# Side-chain replacements in a minibinder for a Bacteroidota PEGA domain-containing protein

The surface covered by this binder consisted mostly of loops, with some strand at the edge, on a PEGA domain-containing protein from Bacteroidota. It offered tyrosine rings, asparagines, exposed backbone and a few charges to a helical minibinder of 66 residues.

Target sequence: MKKQYLLIWLLCLPLLSLAQQKEGRLQLSYAFTGIKEGYNHQEKVDLYLNDKLIYSGPAAAMDEKRAMDVSLPPGTWELRLESWEWYDEQWEAQTVANGYNIDAVWTSTIKVKKKKKLKIDLEFDIAQNEIREL

Starting binder: QRPLDLKEVDPALAGRIEDLAQVAKRSGGKLTPQQQAVLARKQEKARQEGFSFTTEEFLKFAAAIQ

Predicted complex (target, then binder):
């Protein structure tokens, strides 16, 4: 590589650092309610940003509240949170089409501001087939 | 015919059957082809556990749940 190209690359490194200092934060929590006694299954979520998977949560019982904290560039983003239930040795999307009582798919358009925190708290009410922002 | 008794199956399977029953109740007993395939798989899984139920028994159960 010629020396002039190496200098150009070295100048770009500080710009990358400045972009990261300008990021905002998304703090997303979720919990399931309306769980029938005795049917507290293992569940996990996948979070997509503009259709790209950016977070895959750990498996845990559905009655455990969970949260994630993600740094994002400023801008307007399309979020999609998908819930998956462990059944018969595989993960199944928790949807009415698959025979679940809830379409556990949440979507939202959010605006992320630099150095600001956006907090979203979700309730997945299985008994009512309803997702509520708290 | 005996009423469907979910206590006689594995709890994970019972939960899946009850969820599908709630879906069926909300739709007036009508399932999509995909949901009918889900029911068929649950009937087969129950049969492997020694518990057999028909679609008619399932729909009657679904109509009776809260």
């Amino acid at each position: 590589m010629k020396k002039q190209y190496l200098l150009i690359w070295l100048l770009c490194l500080p710009l990358l650092s400045l972009a990261q200092q300008k990021e905002g934060r998304l703090q997303l929590s979720y919990a399931f309610t309306g769980i029938k006694e005795g049917y507290n299954h293992q569940e996990k979520v996948d979070l997509y940003l503009n259709d790209k998977l950016i977070y895959s949560g750990p498996a845990a019982a559905m009655d455990e509240k969970r949260a994630m904290d993600v740094s994002l560039p400023p801008g307007t983003w399309e979020l999609r949170l998908e819930s998956w239930e462990w059944y018969d040795e595989q993960w199944e999307a928790q949807t009415v089409a698959n025979g679940y009582n809830i379409d556990a798919v949440w979507t939202s358009t959010i605006k992320v501001k630099k150095k600001k925190k956006l907090k979203i708290d979700l309730e997945f009410d299985i008994a009512q087939n309803e997702i509520r922002e708290l | 015919q005996r009423p469907l008794d979910l206590k006689e199956v594995d709890p994970a399977l019972a939960g899946r059957i009850e969820d599908l029953a709630q879906v069926a109740k909300r739709s007036g007993g009508k399932l999509t082809p995909q949901q009918q395939a889900v029911l068929a798989r649950k009937q087969e899984k129950a049969r492997q556990e020694g518990f057999s139920f028909t679609t008619e028994e399932f729909l009657k159960f679904a109509a009776a749940i809260q």

Binder helix 1 lay against target K36, Y39, Y87 and the V96–N101 loop, while helix 2 met the same loop and target D88. All structures and binding effects here came from computation, and none was measured. Each variant was compared with the parent sequence, meaning the best design up to that point.

## 1. R16→V and D19→A

R16→V with D19→A was predicted to be very harmful to binding. In helix 1, R16 had rested against target Y87 and Y100, and D19 against target Y100 and N101. The variant could not be placed reliably on the target. Both new side chains were shorter and uncharged, so lost reach or lost charge could have been responsible.

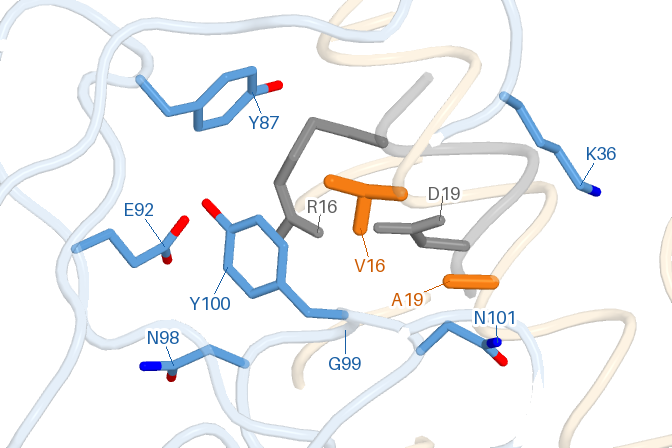
R16→V and D19→A near target K36, Y87, E92 and Y100, with old side chains gray, new ones orange and target residues blue. Only one of the repeated predictions is pictured each time, with dashes for its possible hydrogen bonds; the discussion ignores those that don't recur across predictions.

## 2. L20→N

The L20→N variant lost much of its predicted affinity. L20, in helix 1, had touched target G99 and shared a backbone hydrogen bond with it, but asparagine left the binding mode uncertain. Since asparagine has the same backbone groups, the likelier problem was a polar side chain, less suited to a helix, replacing a hydrophobic one.

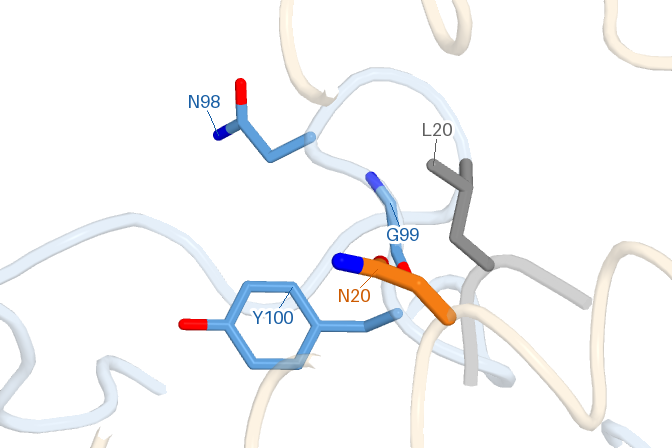
L20→N beside target N98, G99 and Y100.

## 3. D19→P and R26→I

The outcome of D19→P with R26→I was a large loss of predicted binding, with no dependable model of the complex. Both helix 1 residues had contacted target N101, with R26 hydrogen bonding to its side chain and backbone. Isoleucine's side chain cannot make those bonds and proline tends to disrupt helices, so either could have done the damage.

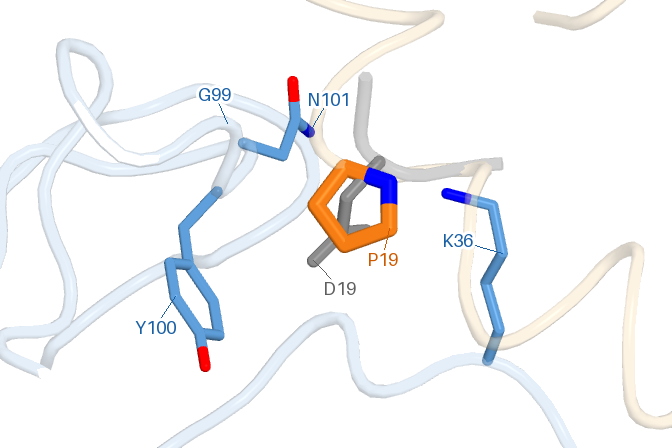
D19→P laid onto the parent's pose, near target K36, Y100 and N101.

## 4. R16→E and L20→Q

With R16→E and L20→Q, the modelled hold on the target became far looser. No trustworthy arrangement remained in place of the contacts from R16 to target Y87 and Y100 and from L20 to target G99. Reversing a charge near acidic target E92 may have hurt, as may putting another polar residue at binder position 20.

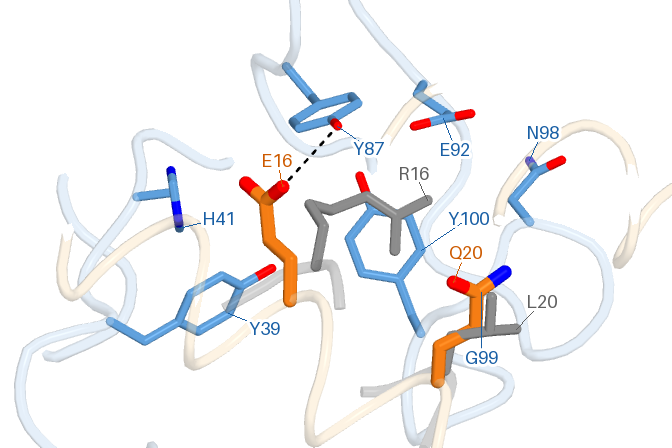
R16→E and L20→Q near target Y87, E92, G99 and Y100.

## 5. E18→T and R26→K

Introducing E18→T and R26→K into helix 1 sharply lowered predicted affinity. E18 had leaned on target K36, whereas threonine made no lasting contact. Lysine only grazed target N101 and N129, without arginine's hydrogen bonds, and binder A12 lost touch with target Y87. Charge alone evidently did not preserve the bonds to N101, though the threonine may have shared the blame.

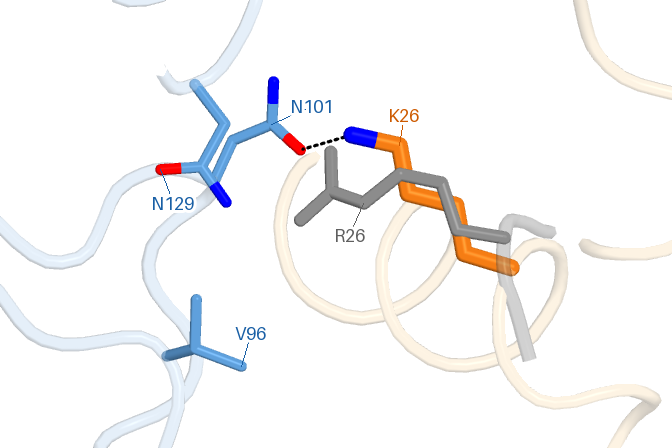
R26→K near target V96, N101 and N129.

## 6. A14→E and Q34→M

For predicted binding, A14→E with Q34→M was severely harmful, leaving the binder's placement unresolved. A14 in helix 1 had sat against target Y39, while Q34 in helix 2 had touched target A97 and hydrogen bonded to N98. Glutamate may have crowded the tyrosine, and methionine lacks the amide that made that bond.

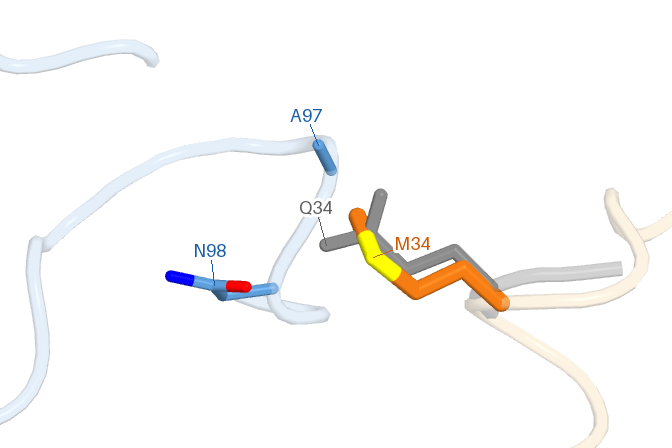
Q34→M laid onto the parent's pose, beside target A97 and N98.

## 7. L20→V

The L20→V variant lost predicted affinity. Valine kept both the contact and the backbone hydrogen bond with target G99, so the contacts did not explain the drop. Together with the asparagine result, it suggested that leucine's shape or its preference for helices mattered, beyond simple hydrophobicity.

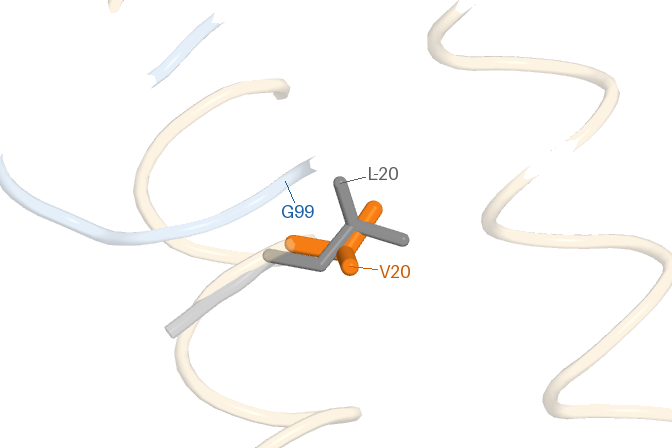
L20→V beside target G99.

## 8. A12→S and Q22→A

The outcome of A12→S with Q22→A, both in helix 1, was a gain in predicted binding. A12 had touched target Y87, whereas serine sat against target H41 and hydrogen bonded to it. Alanine retained little of Q22's contact with target N101. Binder D19 also gained a hydrogen bond to target Y39, while R16 stopped stacking against target Y100. The new hydroxyl plausibly helped, although it was not tested alone. This variant became the parent sequence.

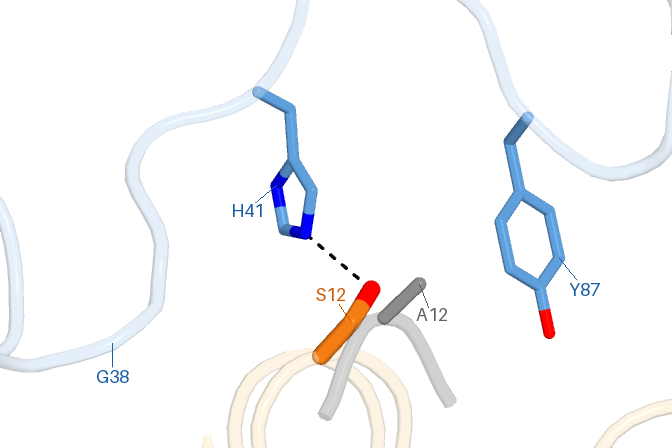
A12→S near target G38, H41 and Y87.

## 9. K60→E and F61→R

With K60→E and F61→R, the modelled hold became tighter. Neither helix 3 position had a stable target contact before or after, so any effect was presumably indirect. Elsewhere, binder E18 formed a salt bridge with target K36, and S12 met target Y87. Binder R16 traded a hydrogen bond to target Y100 for packing, and D19 left target Y39. Both replacements were carried forward.

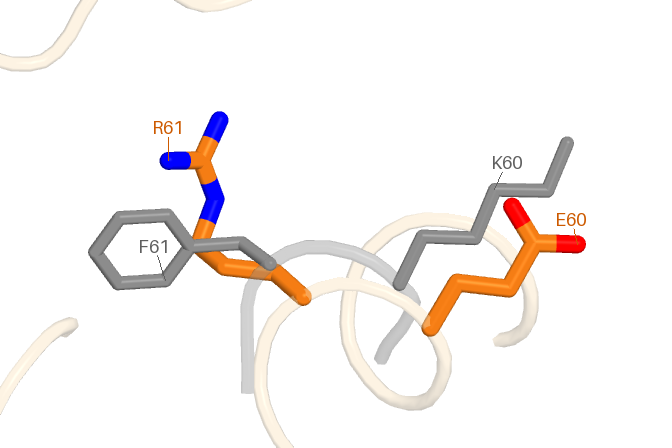
K60→E and F61→R, with no target residue close enough to be drawn.

## 10. L20→I and K45→L

Introducing L20→I and K45→L greatly lowered predicted affinity, and no convincing complex emerged. L20 by now only brushed target G99, but K45 in helix 2 had a salt bridge to target D88, which leucine cannot form. Isoleucine also branches next to the backbone, like the valine tried earlier, so both replacements were suspect.

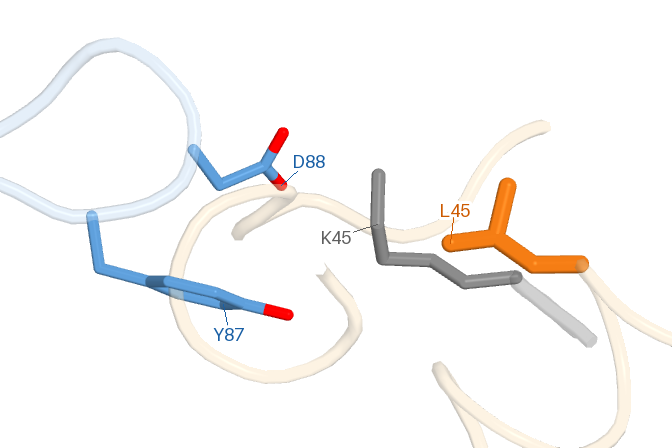
K45→L laid onto the parent's pose, beside target Y87 and D88.

## 11. D19→S and K45→R

D19→S with K45→R was computed to be very harmful to binding, and the binder's position became uncertain. In this parent, D19 had a salt bridge to target K36 and lay against Y100 and N101. Serine removed that charge, while arginine could in principle still have paired with target D88. That pointed toward the aspartate without isolating it.

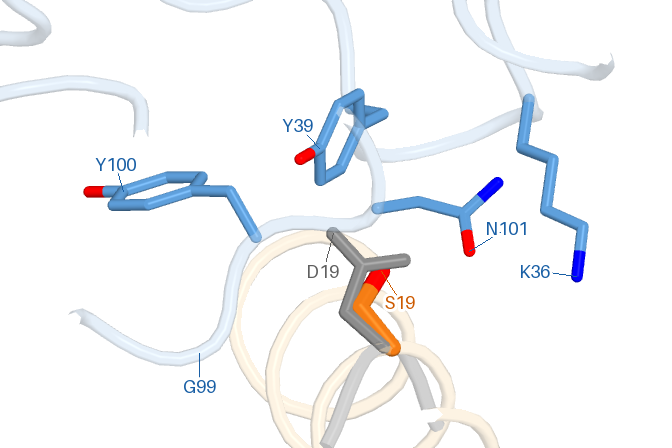
D19→S near target K36, Y39, Y100 and N101.

## 12. K42→L

The K42→L variant gained predicted affinity. Lysine and leucine at this helix 2 position both only skimmed target Y87. The larger difference was at binder R16, which gained contact with target Y39, a salt bridge to E92 and a hydrogen bond to the N98 backbone, while binder E18 lost its salt bridge to target K36. Removing a positive charge may have helped the arginine settle in. This became the new parent sequence.

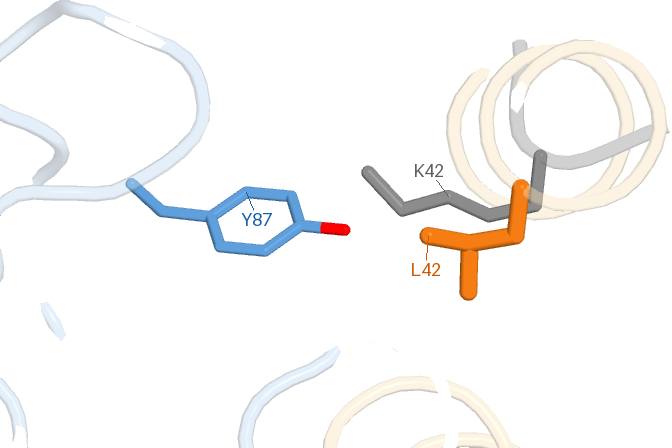
K42→L beside target Y87.

## 13. R16→H and Q34→N

The outcome of R16→H with Q34→N was a loss of predicted binding. Histidine still lay against target Y39, Y87 and Y100 and hydrogen bonded to E85, but it lacked arginine's salt bridge to E92 and bonds to N98 and Y100. Asparagine kept the bond to target N98 and swapped packing against A97 for a bond to its backbone, while binder Q35 lost its A97 contact. Touching the tyrosines was apparently not enough to offset these changes.

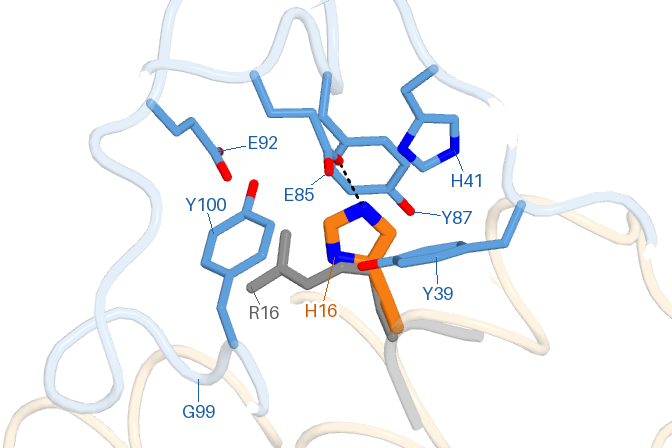
R16→H among target Y39, E85, Y87, E92 and Y100.

## 14. L13→Q

With L13→Q in helix 1, the modelled hold became looser. Leucine had only glanced off target Y87, and glutamine hydrogen bonded to it. However, binder R26 lost its bond to the target N101 backbone. The leucine may have been supporting the binder's own packing, at a benefit greater than the new bond's.

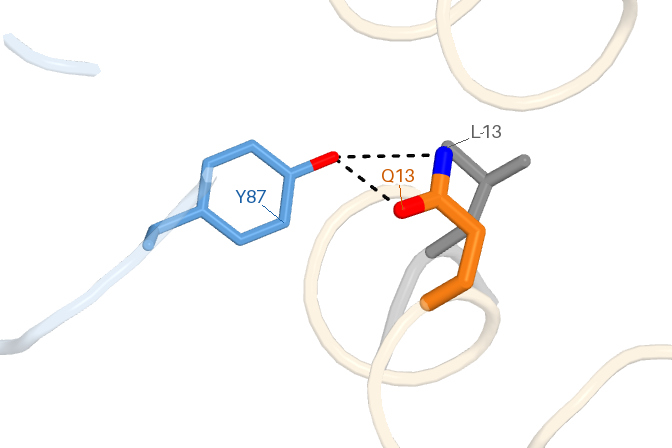
L13→Q beside target Y87.

## 15. L13→Y and E18→S

Introducing L13→Y and E18→S lowered predicted affinity. Tyrosine made no more contact with target Y87 than leucine had, and serine still touched target K36, though without glutamate's complementary charge. Binder D19 gained contact with target Y39, and binder K45 lost its packing against target D88. These small shifts did not single out a cause.

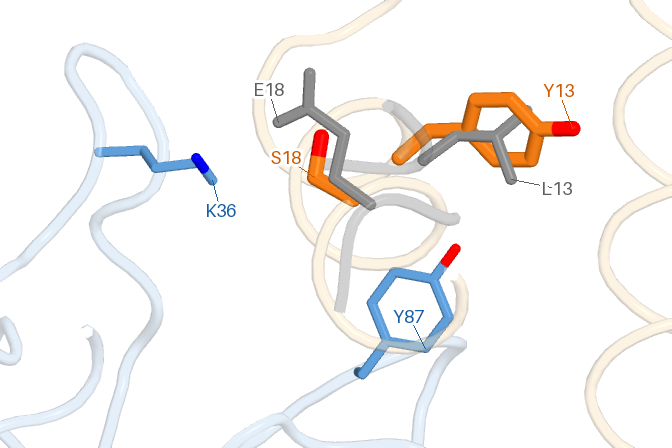
L13→Y and E18→S near target Y87 and K36.

## 16. R16→L and D19→E

For predicted binding, R16→L with D19→E was highly harmful and gave no credible binding mode. Leucine could not supply arginine's polar links to target E92, N98 and Y100. Glutamate kept the charge, but its extra length may not have suited aspartate's place between target K36 and the N101 backbone.

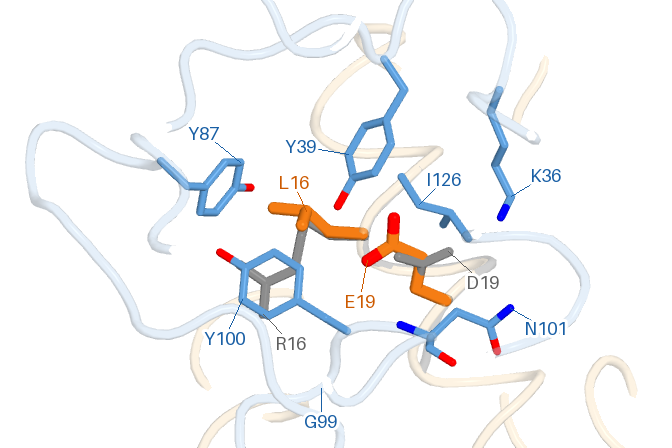
R16→L and D19→E laid onto the parent's pose, near target K36, Y87, Y100 and N101.

## 17. R16→L and D19→P

The R16→L, D19→P variant lost a great deal of predicted affinity and again could not be positioned with confidence. It removed the charges that had paired with target E92 and K36 and put proline into helix 1. Since the previous variant fared similarly with glutamate, proline was not needed to explain the loss.

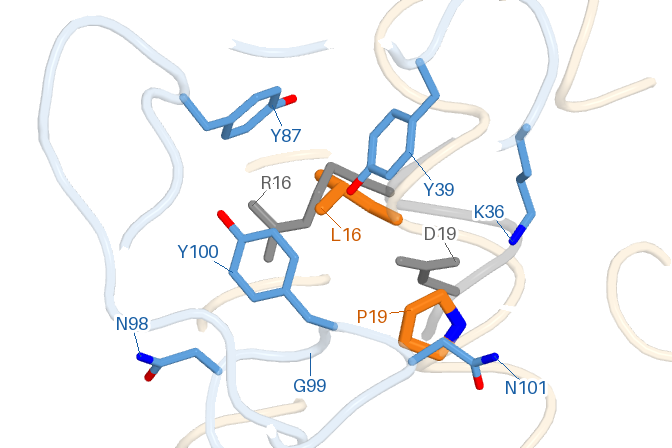
R16→L and D19→P laid onto the parent's pose, near target K36, Y39, Y87 and Y100.

## 18. S12→F and V23→N

The outcome of S12→F with V23→N was weaker predicted binding. Phenylalanine spread across target G38 through H41 but gave up serine's hydrogen bond to H41. Asparagine, also in helix 1, exchanged valine's hydrophobic contact with target V96 for a bond to the Y100 backbone. Binder R26 lost its bond to the target N101 backbone, and Q35 its contact with target A97, suggesting a poorer fit along that loop.

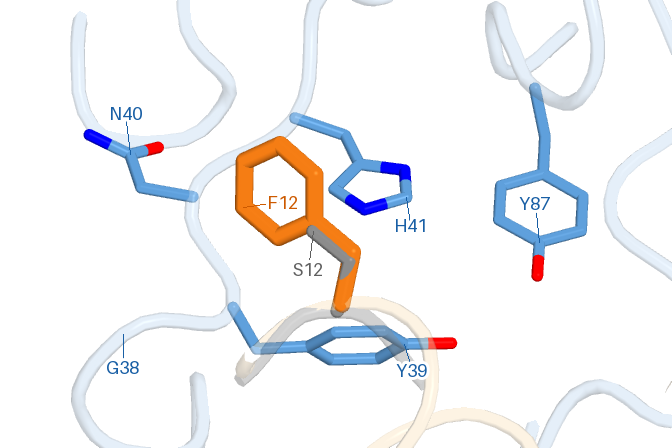
S12→F against target G38, Y39, N40 and H41.

## What this target wants from a binder

The best design was variant 12, carrying A12→S, Q22→A, K42→L, K60→E and F61→R. Its interface was modelled with confidence, and it was predicted to bind far better than the start.

Final binder: QRPLDLKEVDPSLAGRIEDLAAVAKRSGGKLTPQQQAVLARLQEKARQEGFSFTTEEFLERAAAIQ

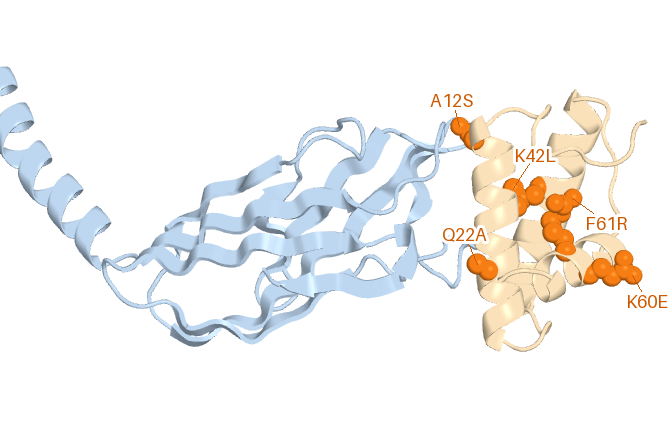
The final complex, with the target pale blue, the binder pale orange and side chains that differ from the start as orange spheres.

In helix 1, the predictions favored a long, positive arginine at 16, lying among target Y39, Y87 and Y100 and reaching E92. They also favored a short, acidic aspartate at 19 for target K36 and an arginine at 26 to hydrogen bond with target N101. Binder S12 offered a small hydroxyl to target H41, E18 an acidic neighbor to K36, and V23 a hydrophobic surface to V96. In helix 2, the amides of Q34 and Q35 bonded to the target's V96–N98 stretch, while R41 and K45 paired with target D88. These preferences were inferred from contacts and paired replacements.

Single replacements gave firmer evidence, favoring leucine at binder positions 13, 20 and 42 despite little direct contact. The predictions argued against shortening or neutralizing the charged anchors, putting polar or β-branched residues at 20, and adding a hydrogen bond or a bulky ring at the cost of the existing fit along the V96–N101 loop.